# Nanobody design review: ribosome-binding factor A

The target was ribosome-binding factor A from Mycoplasmatota.

Target sequence: MRSIPAARREEHLKQVLGIIIEGLDDKDLIFPSIIDIRLSNDLSVAKVFVSFFKKPNKGLEKLVSATNYIKKQLALYLKWRKIPNIIFKLDEVMEEGLKIDMIIKNIQSEKKPNI

Starting nanobody, numbered sequentially rather than by an antibody scheme: EVQLVESGGGLVQAGGSLRLFCAASGFTVSEDIMAWLRQAPGKRREWVADILIIGIILYADSVKDRFTISRDNAKNTVSLQMNSLKPEDTAIYFCAREAGPPGYDLDDLDADYDYWGQGTQVTVSS

Backbone model:
């Protein structure tokens, strides 16, 4: 069970990240949502699990490309002594579904004749 | 010199209301994360509410929908409106400025704050 200070810090990070991500105003970020944050015990890394209504791989790509900007905005609003490295990942359920879809497509592609 | 001074505490009947005030000097409250915490007799200090720099407000589940944190940037104050008070809300209430996690003893809530007020007593009778 996470301590109360750890849970409070993760909620602060989640809320501020949510506002920063909404402010990006990028057409490829289709209704992004932060599902979970896993903050390391030494606060050096934050894994941020995200989902999107559509185009999750493109949305993730956009968040990754904006990571340096997002870290600068976090530093302004959290005033933490150390801002963690931010690692964006697709939600595990969505990521698992994408892997299954890719396997199915590869099987179907191998069965189709080349014409 | 950074100072935080709480006021507005007192004795109130269950179901009543109180408004606490925190006057800050030596810094601008809108440029920091400000919090209210409380400590009941014989218990650990607990977090009550935050107001973040960008205006996001967070509440502990035990006070959500009953308490309202706000700040007045012109007066450099933070306040806590407390409605529908219960005897379990009885505590010394503290205003605090967050310095962020210290990198050590990360299970200690108090270590996240660098300045505290003296506290103001709130007593809710049944």
């Amino acid at each position: 069970m996470r301590s109360i200070p750890a849970a409070r810090r993760e909620e602060h990070l989640k809320q501020v990240l949510g506002i920063i991500i909404e402010g990006l105003d990028d057409k490829d970020l289709i209704f992004p949502s932060i599902i979970d944050i896993r903050l390391s015990n030494d606060l050096s890394v934050a894994k941020v699990f995200v989902s999107f209504f559509k185009k999750p791989n493109k949305g993730l790509e956009k968040l990754v490309s904006a990571t340096n900007y997002i870290k600068k905005q976090l530093a302004l609003y959290l005033k933490w002594r150390k801002i963690p490295n931010i690692i964006f990942k697709l939600d595990e359920v969505m990521e698992e579904g994408l892997k299954i879809d890719m396997i199915i497509k590869n099987i179907q592609s191998e069965k189709k004749p080349n014409i | 010199e950074v100072q935080l001074v709480e006021s507005g505490g007192g004795l109130v009947q269950a179901g009543g209301s109180l408004r606490l005030f925190c006057a800050a000097s030596g810094f601008t409250v809108s440029e920091d994360i400000m919090a209210w915490l409380r400590q009941a007799p014989g218990k650990r200090r607990e977090w009550v509410a935050d107001i973040l720099i960008i205006g996001i407000i967070l509440y502990a589940d035990s006070v959500k929908d009953r308490f309202t944190i706000s700040r007045d940037n012109a007066k450099n104050t933070v306040s806590l409106q407390m409605n529908s008070l219960k005897p379990e809300d009885t505590a010394i209430y503290f205003c605090a400025r967050e310095a962020g996690p210290p990198g050590y003893d990360l299970d200690d809530l108090d270590a996240d704050y660098d300045y505290w007020g003296q506290g103001t007593q709130v007593t809710v009778s049944s």

All structures and binding outcomes here were computed from models of the nanobody with its target, and none was measured.

## CDR3 and the target's arginines

The first variant changed proline 102 to aspartate and aspartate 112 to glutamate, both in the binder's CDR3 loop, and predicted affinity decreased. Pro102 had only grazed the target's Arg9 and Arg81, whereas Asp112 had formed salt bridges with Arg8 and Arg9. Glutamate's extra length may have misplaced the charge, but the variant had no reliable pose and neither swap was tested alone. The starting design remained the parent sequence, on which further swaps were made.

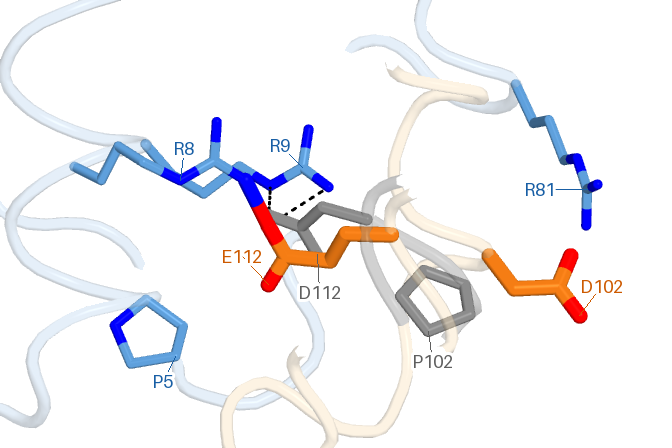
Proline 102 to aspartate and aspartate 112 to glutamate near target Arg8, Arg9 and Arg81, with old side chains gray, new ones orange and target residues blue. The close-ups each come from a single predicted structure, whose polar contacts are dashed; the text counts only contacts that most of the models share.

Swapping glutamate 98 to lysine and alanine 111 to aspartate, also in CDR3, had a strongly negative predicted effect. Glu98 had formed a salt bridge with target Arg8, while Ala111 had scarcely reached Arg81. Lysine would turn that attraction into repulsion, a plausible cause, although the paired swaps and an uncertain pose left it unproven.

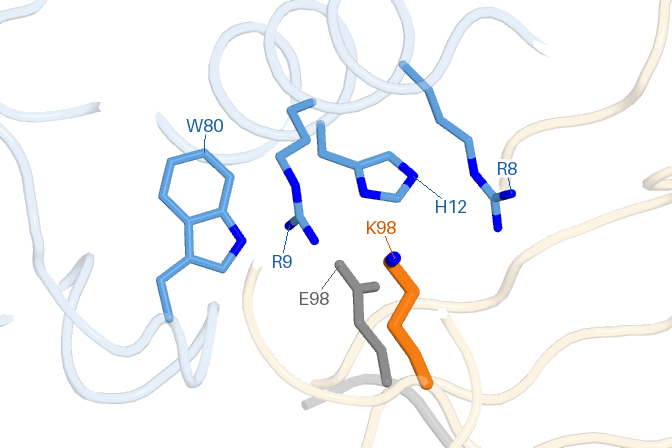
Glutamate 98 to lysine beside target Arg8, Arg9, His12 and Trp80.

A variant combining isoleucine 56 to threonine in CDR2 with proline 101 to lysine in CDR3 was predicted to bind more weakly. Ile56 had rested against the target's Gln15 and Ile19, and Pro101 had nestled among Arg9, Leu43 and Trp80. Both swaps put polar groups where hydrocarbon had met the target, so either could have been costly. The new contacts could not be modeled with confidence.

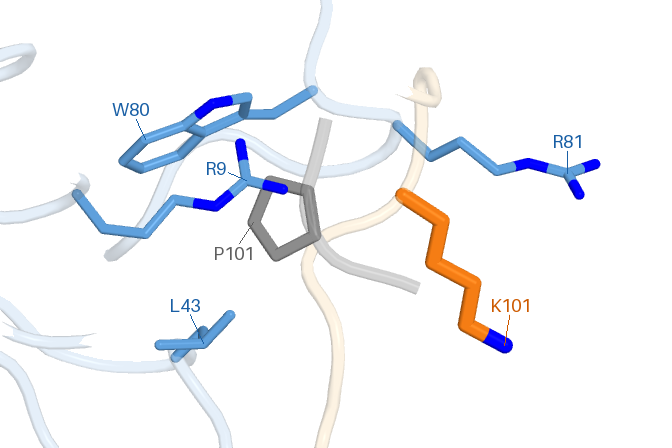
Proline 101 to lysine with target Arg9, Leu43, Trp80 and Arg81.

Changing alanine 99 to tryptophan and proline 101 to methionine was expected to hurt considerably. In CDR3, Ala99 had lain against target Arg81 and hydrogen-bonded to it through the backbone, close to Pro101's seat on Leu43 and Trp80. Larger side chains may have crowded this stretch of the loop, but no dependable pose emerged to show how.

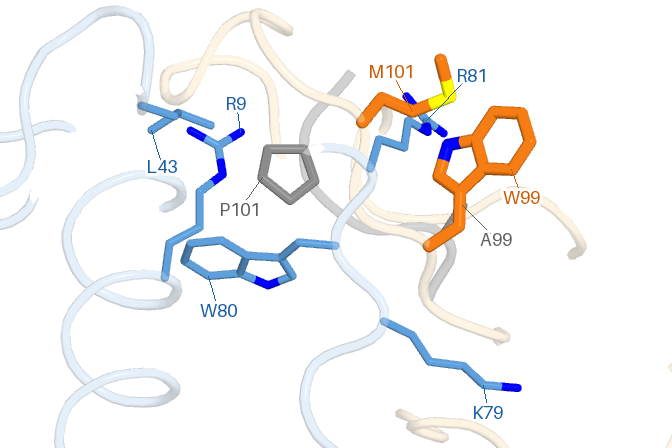
Alanine 99 to tryptophan and proline 101 to methionine, overlaid on the earlier pose near target Leu43, Trp80 and Arg81.

With proline 101 to leucine alone, predicted affinity decreased. Leucine is hydrophobic and might in principle have covered the same target residues, Arg9, Leu43 and Trp80, yet the binder could not be placed reliably. This suggested that proline offered more than a nonpolar surface: its ring is compact and restricts the backbone, which may have held CDR3 in shape.

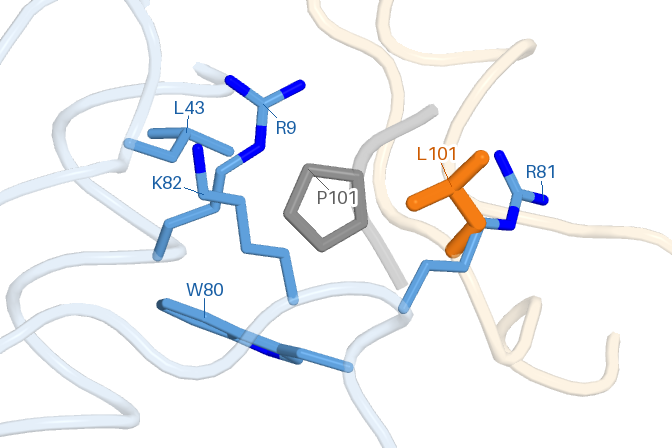
Proline 101 to leucine, overlaid on the earlier pose near target Arg9, Leu43 and Trp80.

For aspartate 32 to tyrosine in CDR1, together with proline 101 to isoleucine, the predicted effect was strongly negative. Asp32 had formed a salt bridge with target Lys79, which neutral tyrosine cannot reproduce, and the proline ring that met Leu43 and Trp80 was again removed. The pose was uncertain, and this variant could not separate the two costs.

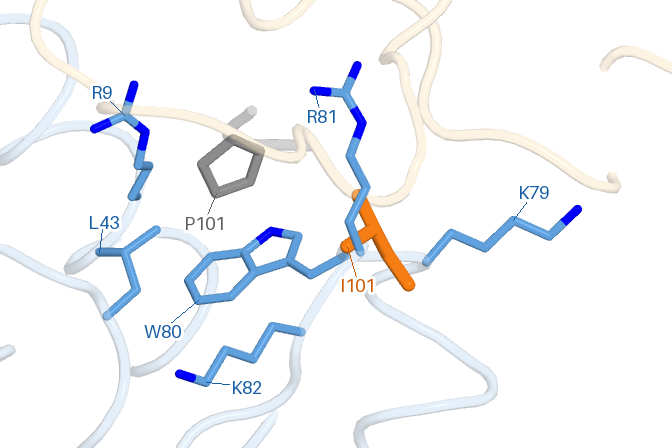
Proline 101 to isoleucine, laid onto the earlier pose with target Arg9, Leu43, Lys79 and Trp80.

Swapping isoleucine 54 to valine in CDR2 and alanine 99 to glutamine in CDR3 left predicted affinity essentially unchanged. The shorter Val54 still touched target Tyr77 but no longer reached Ile19. Gln99 stayed against Arg81, without alanine's backbone hydrogen bond. Both positions seemed to allow some latitude, unless the swaps offset each other. Neither was carried forward.

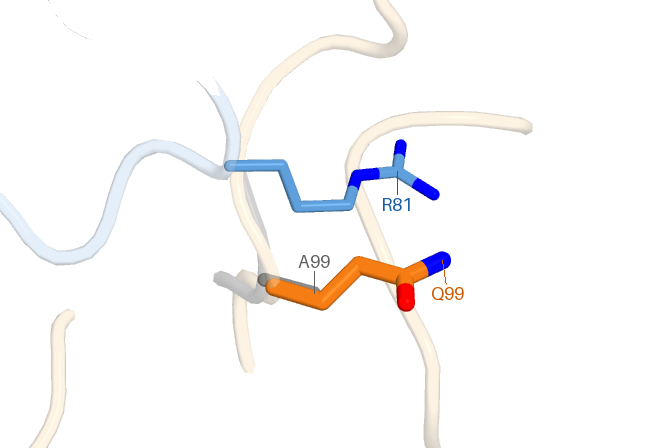
Alanine 99 to glutamine beside target Arg81.

On its own, proline 101 to isoleucine was predicted to make binding much weaker. No trustworthy pose showed what replaced proline's contacts with target Arg9, Leu43 and Trp80. Isoleucine branches next to the backbone and may have fitted even less easily than leucine. This swap was therefore enough for a large loss, which left the effect of the earlier Tyr32 unknown.

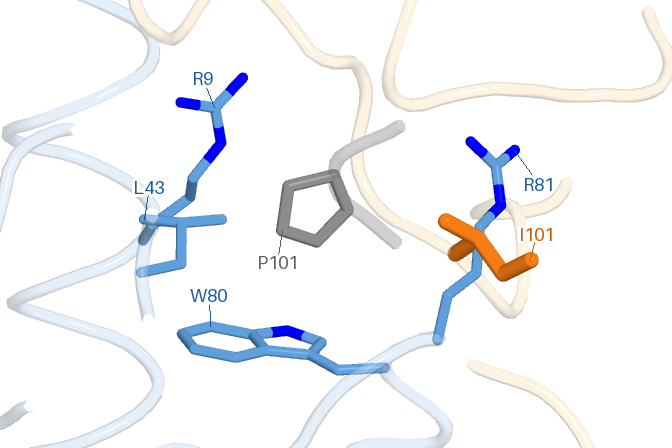
Proline 101 to isoleucine, superimposed on the earlier pose near target Arg9, Leu43, Trp80 and Arg81.

## Around target Arg8

The variant with tyrosine 113 to phenylalanine in CDR3 was predicted to bind more tightly. Tyr113 had hydrogen-bonded to target Arg8, whereas Phe113, lacking the hydroxyl, packed against it. Elsewhere, binder Ile56 lost contact with Ile19. Arg8 already had acidic partners in the binder's Asp50, Glu98 and Asp112, so an aromatic surface may have served it better than another polar group. This variant became the parent sequence.

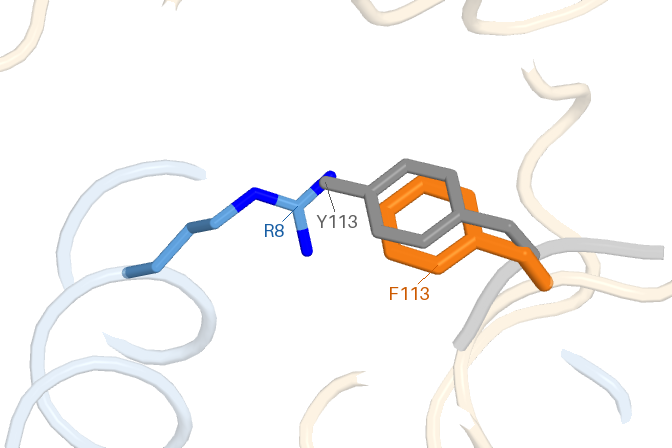
Tyrosine 113 to phenylalanine beside target Arg8.

Changing aspartate 50 to lysine in CDR2 sharply decreased predicted affinity. Asp50 had formed a salt bridge with target Arg8 and had both touched and hydrogen-bonded to His12. The variant's placement was unresolved, but a long, positive side chain probably disrupted those interactions and repelled the arginine. Asp50 was retained.

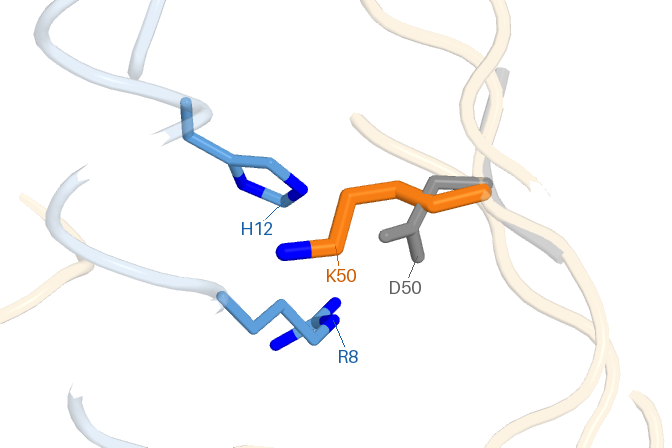
Aspartate 50 to lysine, overlaid on the earlier pose with target Arg8 and His12.

Together, alanine 99 to proline and aspartate 112 to tyrosine were expected to hurt badly. In the parent sequence, Ala99 shared a backbone-to-backbone hydrogen bond with target Arg81, and Asp112 bridged Arg8 and Arg9. Proline constrains the backbone and lacks an amide hydrogen, while tyrosine removes the negative charge. Either could have explained the loss, and modeling gave no credible arrangement to examine.

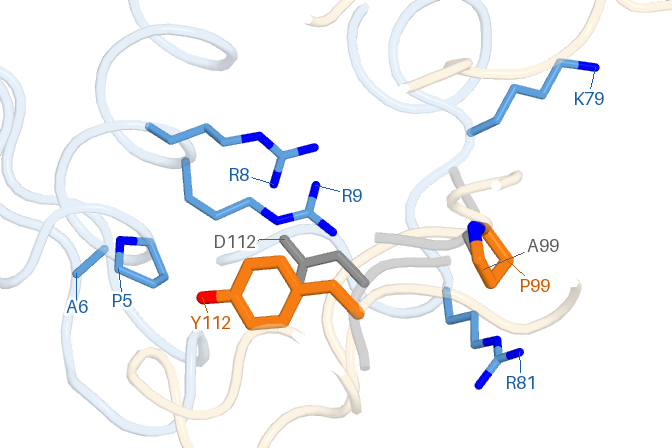
Alanine 99 to proline and aspartate 112 to tyrosine near target Arg8, Arg9 and Arg81.

## CDR3 at target Arg81 and the N-terminus

Proline 101 to glutamate had a negative predicted effect. Glu101 gave up proline's contacts with target Arg9, Leu43 and Trp80 to lie against Arg81 in a salt bridge. The backbone bond to Arg81 passed from binder Ala99 to Gly100, the Asp32 bridge to target Lys79 disappeared, and CDR2 contacts rearranged. The new charge pair apparently did not repay what was lost.

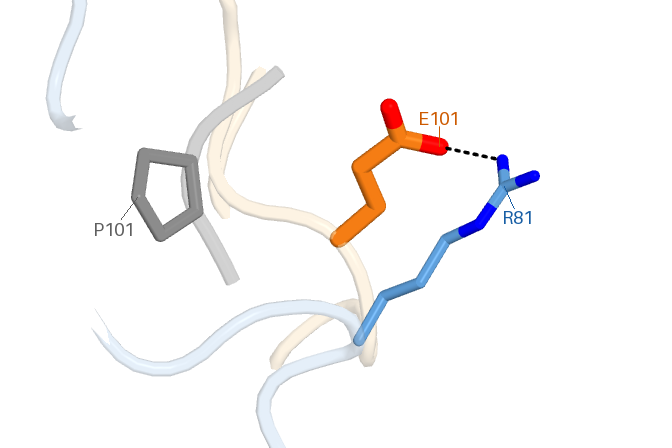
Proline 101 to glutamate beside target Arg81, with the old binder laid onto the new pose.

Aspartate 107 to glutamate made no appreciable difference to predicted affinity. In the parent sequence, Asp107 only brushed target Pro5, and the longer Glu107 hydrogen-bonded to Ser3. Meanwhile, binder Leu58 lost contact with His12, and binder Leu106 with Asn41. These changes may have balanced or simply mattered little, and the swap was not kept.

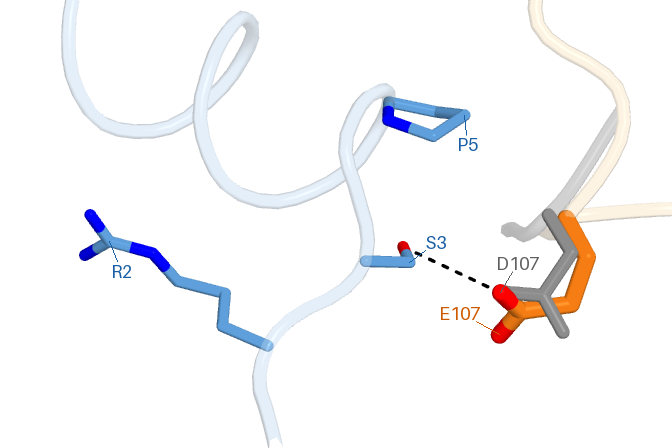
Aspartate 107 to glutamate near target Arg2, Ser3 and Pro5.

With proline 102 to leucine and alanine 111 to glutamate, predicted affinity increased. Where Pro102 had skimmed target Arg9 and Arg81, Leu102 settled against Arg81 and made a backbone hydrogen bond to Lys82. Glu111 preserved alanine's backbone bond to Arg81 and added negative charge near a basic surface, though it formed no salt bridge. Closer packing and charge attraction were both plausible contributors, but neither swap was isolated. Both joined Phe113 in the parent sequence.

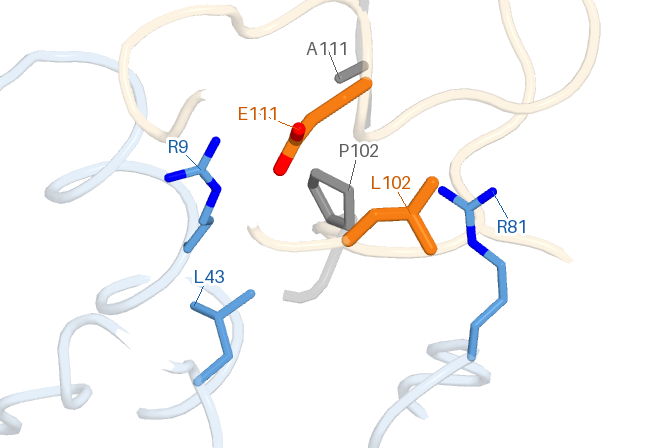
Proline 102 to leucine and alanine 111 to glutamate with target Arg9, Leu43 and Arg81.

## Nonpolar contacts in CDR2 and CDR3

Leucine 58 to valine in CDR2 had a strongly negative predicted effect. Leu58 had touched target Glu11, and Val58 also met His12 and Gln15 as the binder shifted. CDR3 gained contacts too, but the binder's Glu31, Ile33 and Ile53 lost theirs with Lys79, Leu78 and Tyr77, respectively. The shorter side chain may have drawn the binder toward one helix at the expense of a more valuable patch. Leu58 stayed.

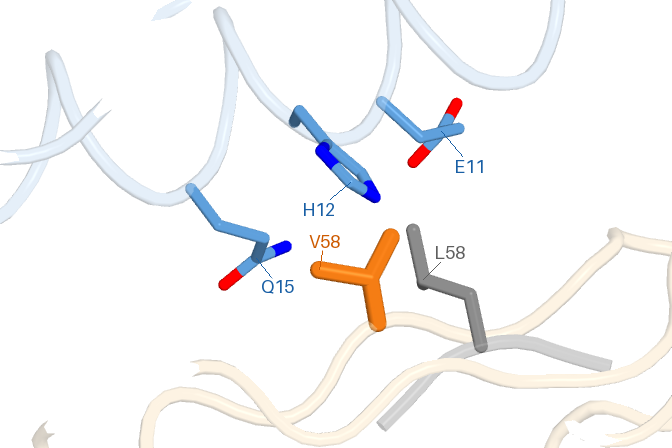
Leucine 58 to valine beside target Glu11, His12 and Gln15.

A variant pairing proline 101 to isoleucine with leucine 109 to isoleucine, both in CDR3, was predicted to bind far more weakly. Ile101 met target Arg81 instead of Arg9, Leu43 and Trp80, while Ile109 kept leucine's contact with Pro5. The binder's Ile33, Asp50 and Ile53 no longer packed against Leu78, His12 and Tyr77, respectively. Given its earlier result alone, Ile101 was the likelier cause.

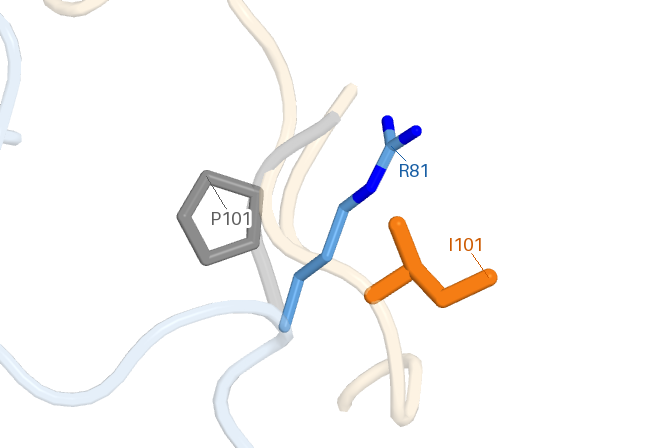
Proline 101 to isoleucine beside target Arg81, with the old binder superimposed on the new pose.

Combining leucine 58 to valine with leucine 109 to isoleucine decreased predicted affinity. Val58 again extended its contacts from target Glu11 to His12 and Gln15, and Ile109 reached Ile4 as well as Pro5. The pose shifted, shedding the same contacts with Tyr77, Leu78 and Lys79 and bringing binder Asp61 near the like-charged Glu11. The loss was smaller than with Val58 alone, so Ile109 may have partly compensated, but neither was kept.

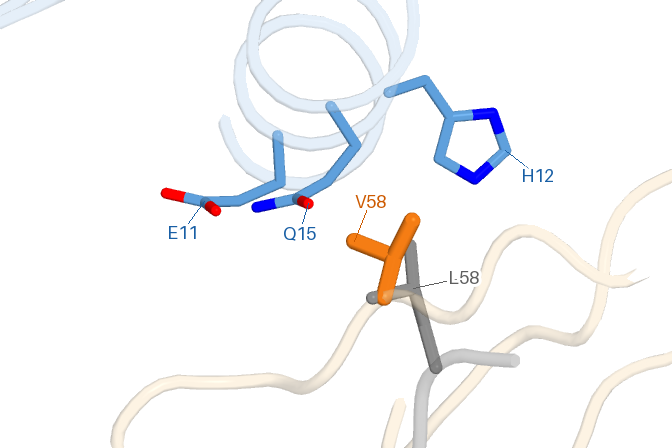
Leucine 58 to valine with target Glu11, His12 and Gln15.

Proline 101 to isoleucine alone, now in the parent sequence carrying Leu102, Glu111 and Phe113, was expected to hurt severely. Ile101 hardly reached target Trp80 and Arg81, where proline had fitted against Arg9, Leu43 and Trp80. The binder gained contacts with Gln15 and Val16, but its Ile33, Ile53 and Ile54 parted from Leu78, Tyr77 and Ile19, respectively. Pro101 thus appeared to help seat the other loops as well as its own, and it was retained.

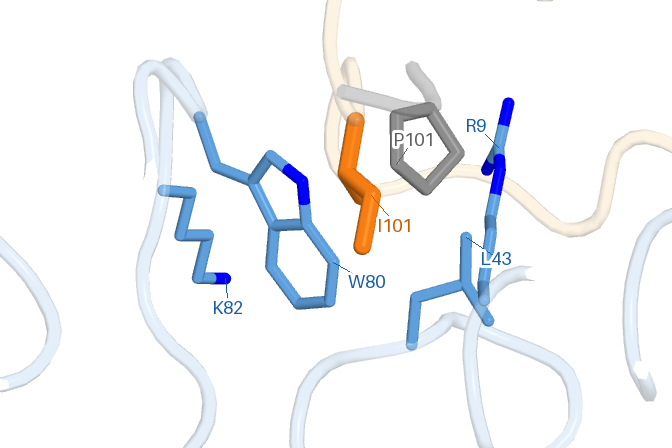
Proline 101 to isoleucine near target Arg9, Leu43, Trp80 and Lys82.

## The whole interface

The best design carried proline 102 to leucine, alanine 111 to glutamate and tyrosine 113 to phenylalanine. It was predicted to bind much more tightly than the starting nanobody, with moderate confidence in the modeled interface.

Final sequence: EVQLVESGGGLVQAGGSLRLFCAASGFTVSEDIMAWLRQAPGKRREWVADILIIGIILYADSVKDRFTISRDNAKNTVSLQMNSLKPEDTAIYFCAREAGPLGYDLDDLDEDFDYWGQGTQVTVSS

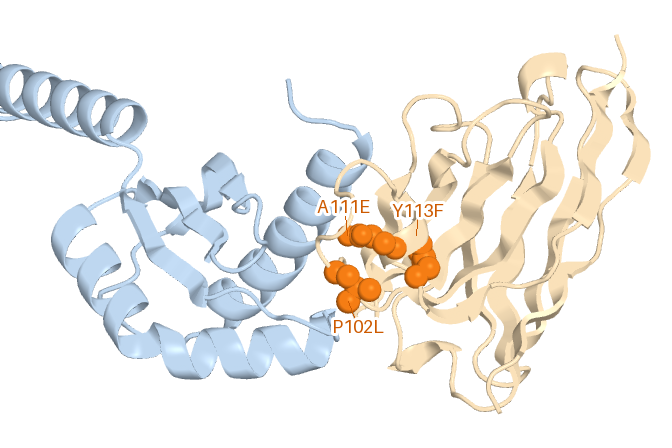
The final complex, with the target pale blue, the binder pale orange and side chains that differ from the start as orange spheres.

The predictions favored a binder that met this target's basic residues with acidic side chains and well-fitted nonpolar ones. Target Arg8 was central, paired with binder Asp50, Glu98 and Asp112 and flanked by framework Trp47 and by Phe113, which was preferred to tyrosine. Among those acids, the evidence was clearest for Asp50, the only one changed alone.

In CDR3, the models favored proline at 101 against target Arg9, Leu43 and Trp80, and every variant that replaced it fared worse. Leu102 and Glu111 were favored as a pair near target Arg81. In CDR2, leucine at 58 was preferred to valine, apparently because it preserved the pose in which binder Glu31, Ile33 and Ile53 engaged the target from Tyr77 to Lys79. Glutamate at 107, or Val54 with Gln99, was tolerated without benefit.

The predictions argued against reversing or removing the negative charges around target Arg8, replacing binder Pro101, and accepting extra local contacts at the price of those with the target's Tyr77, Leu78 and Lys79.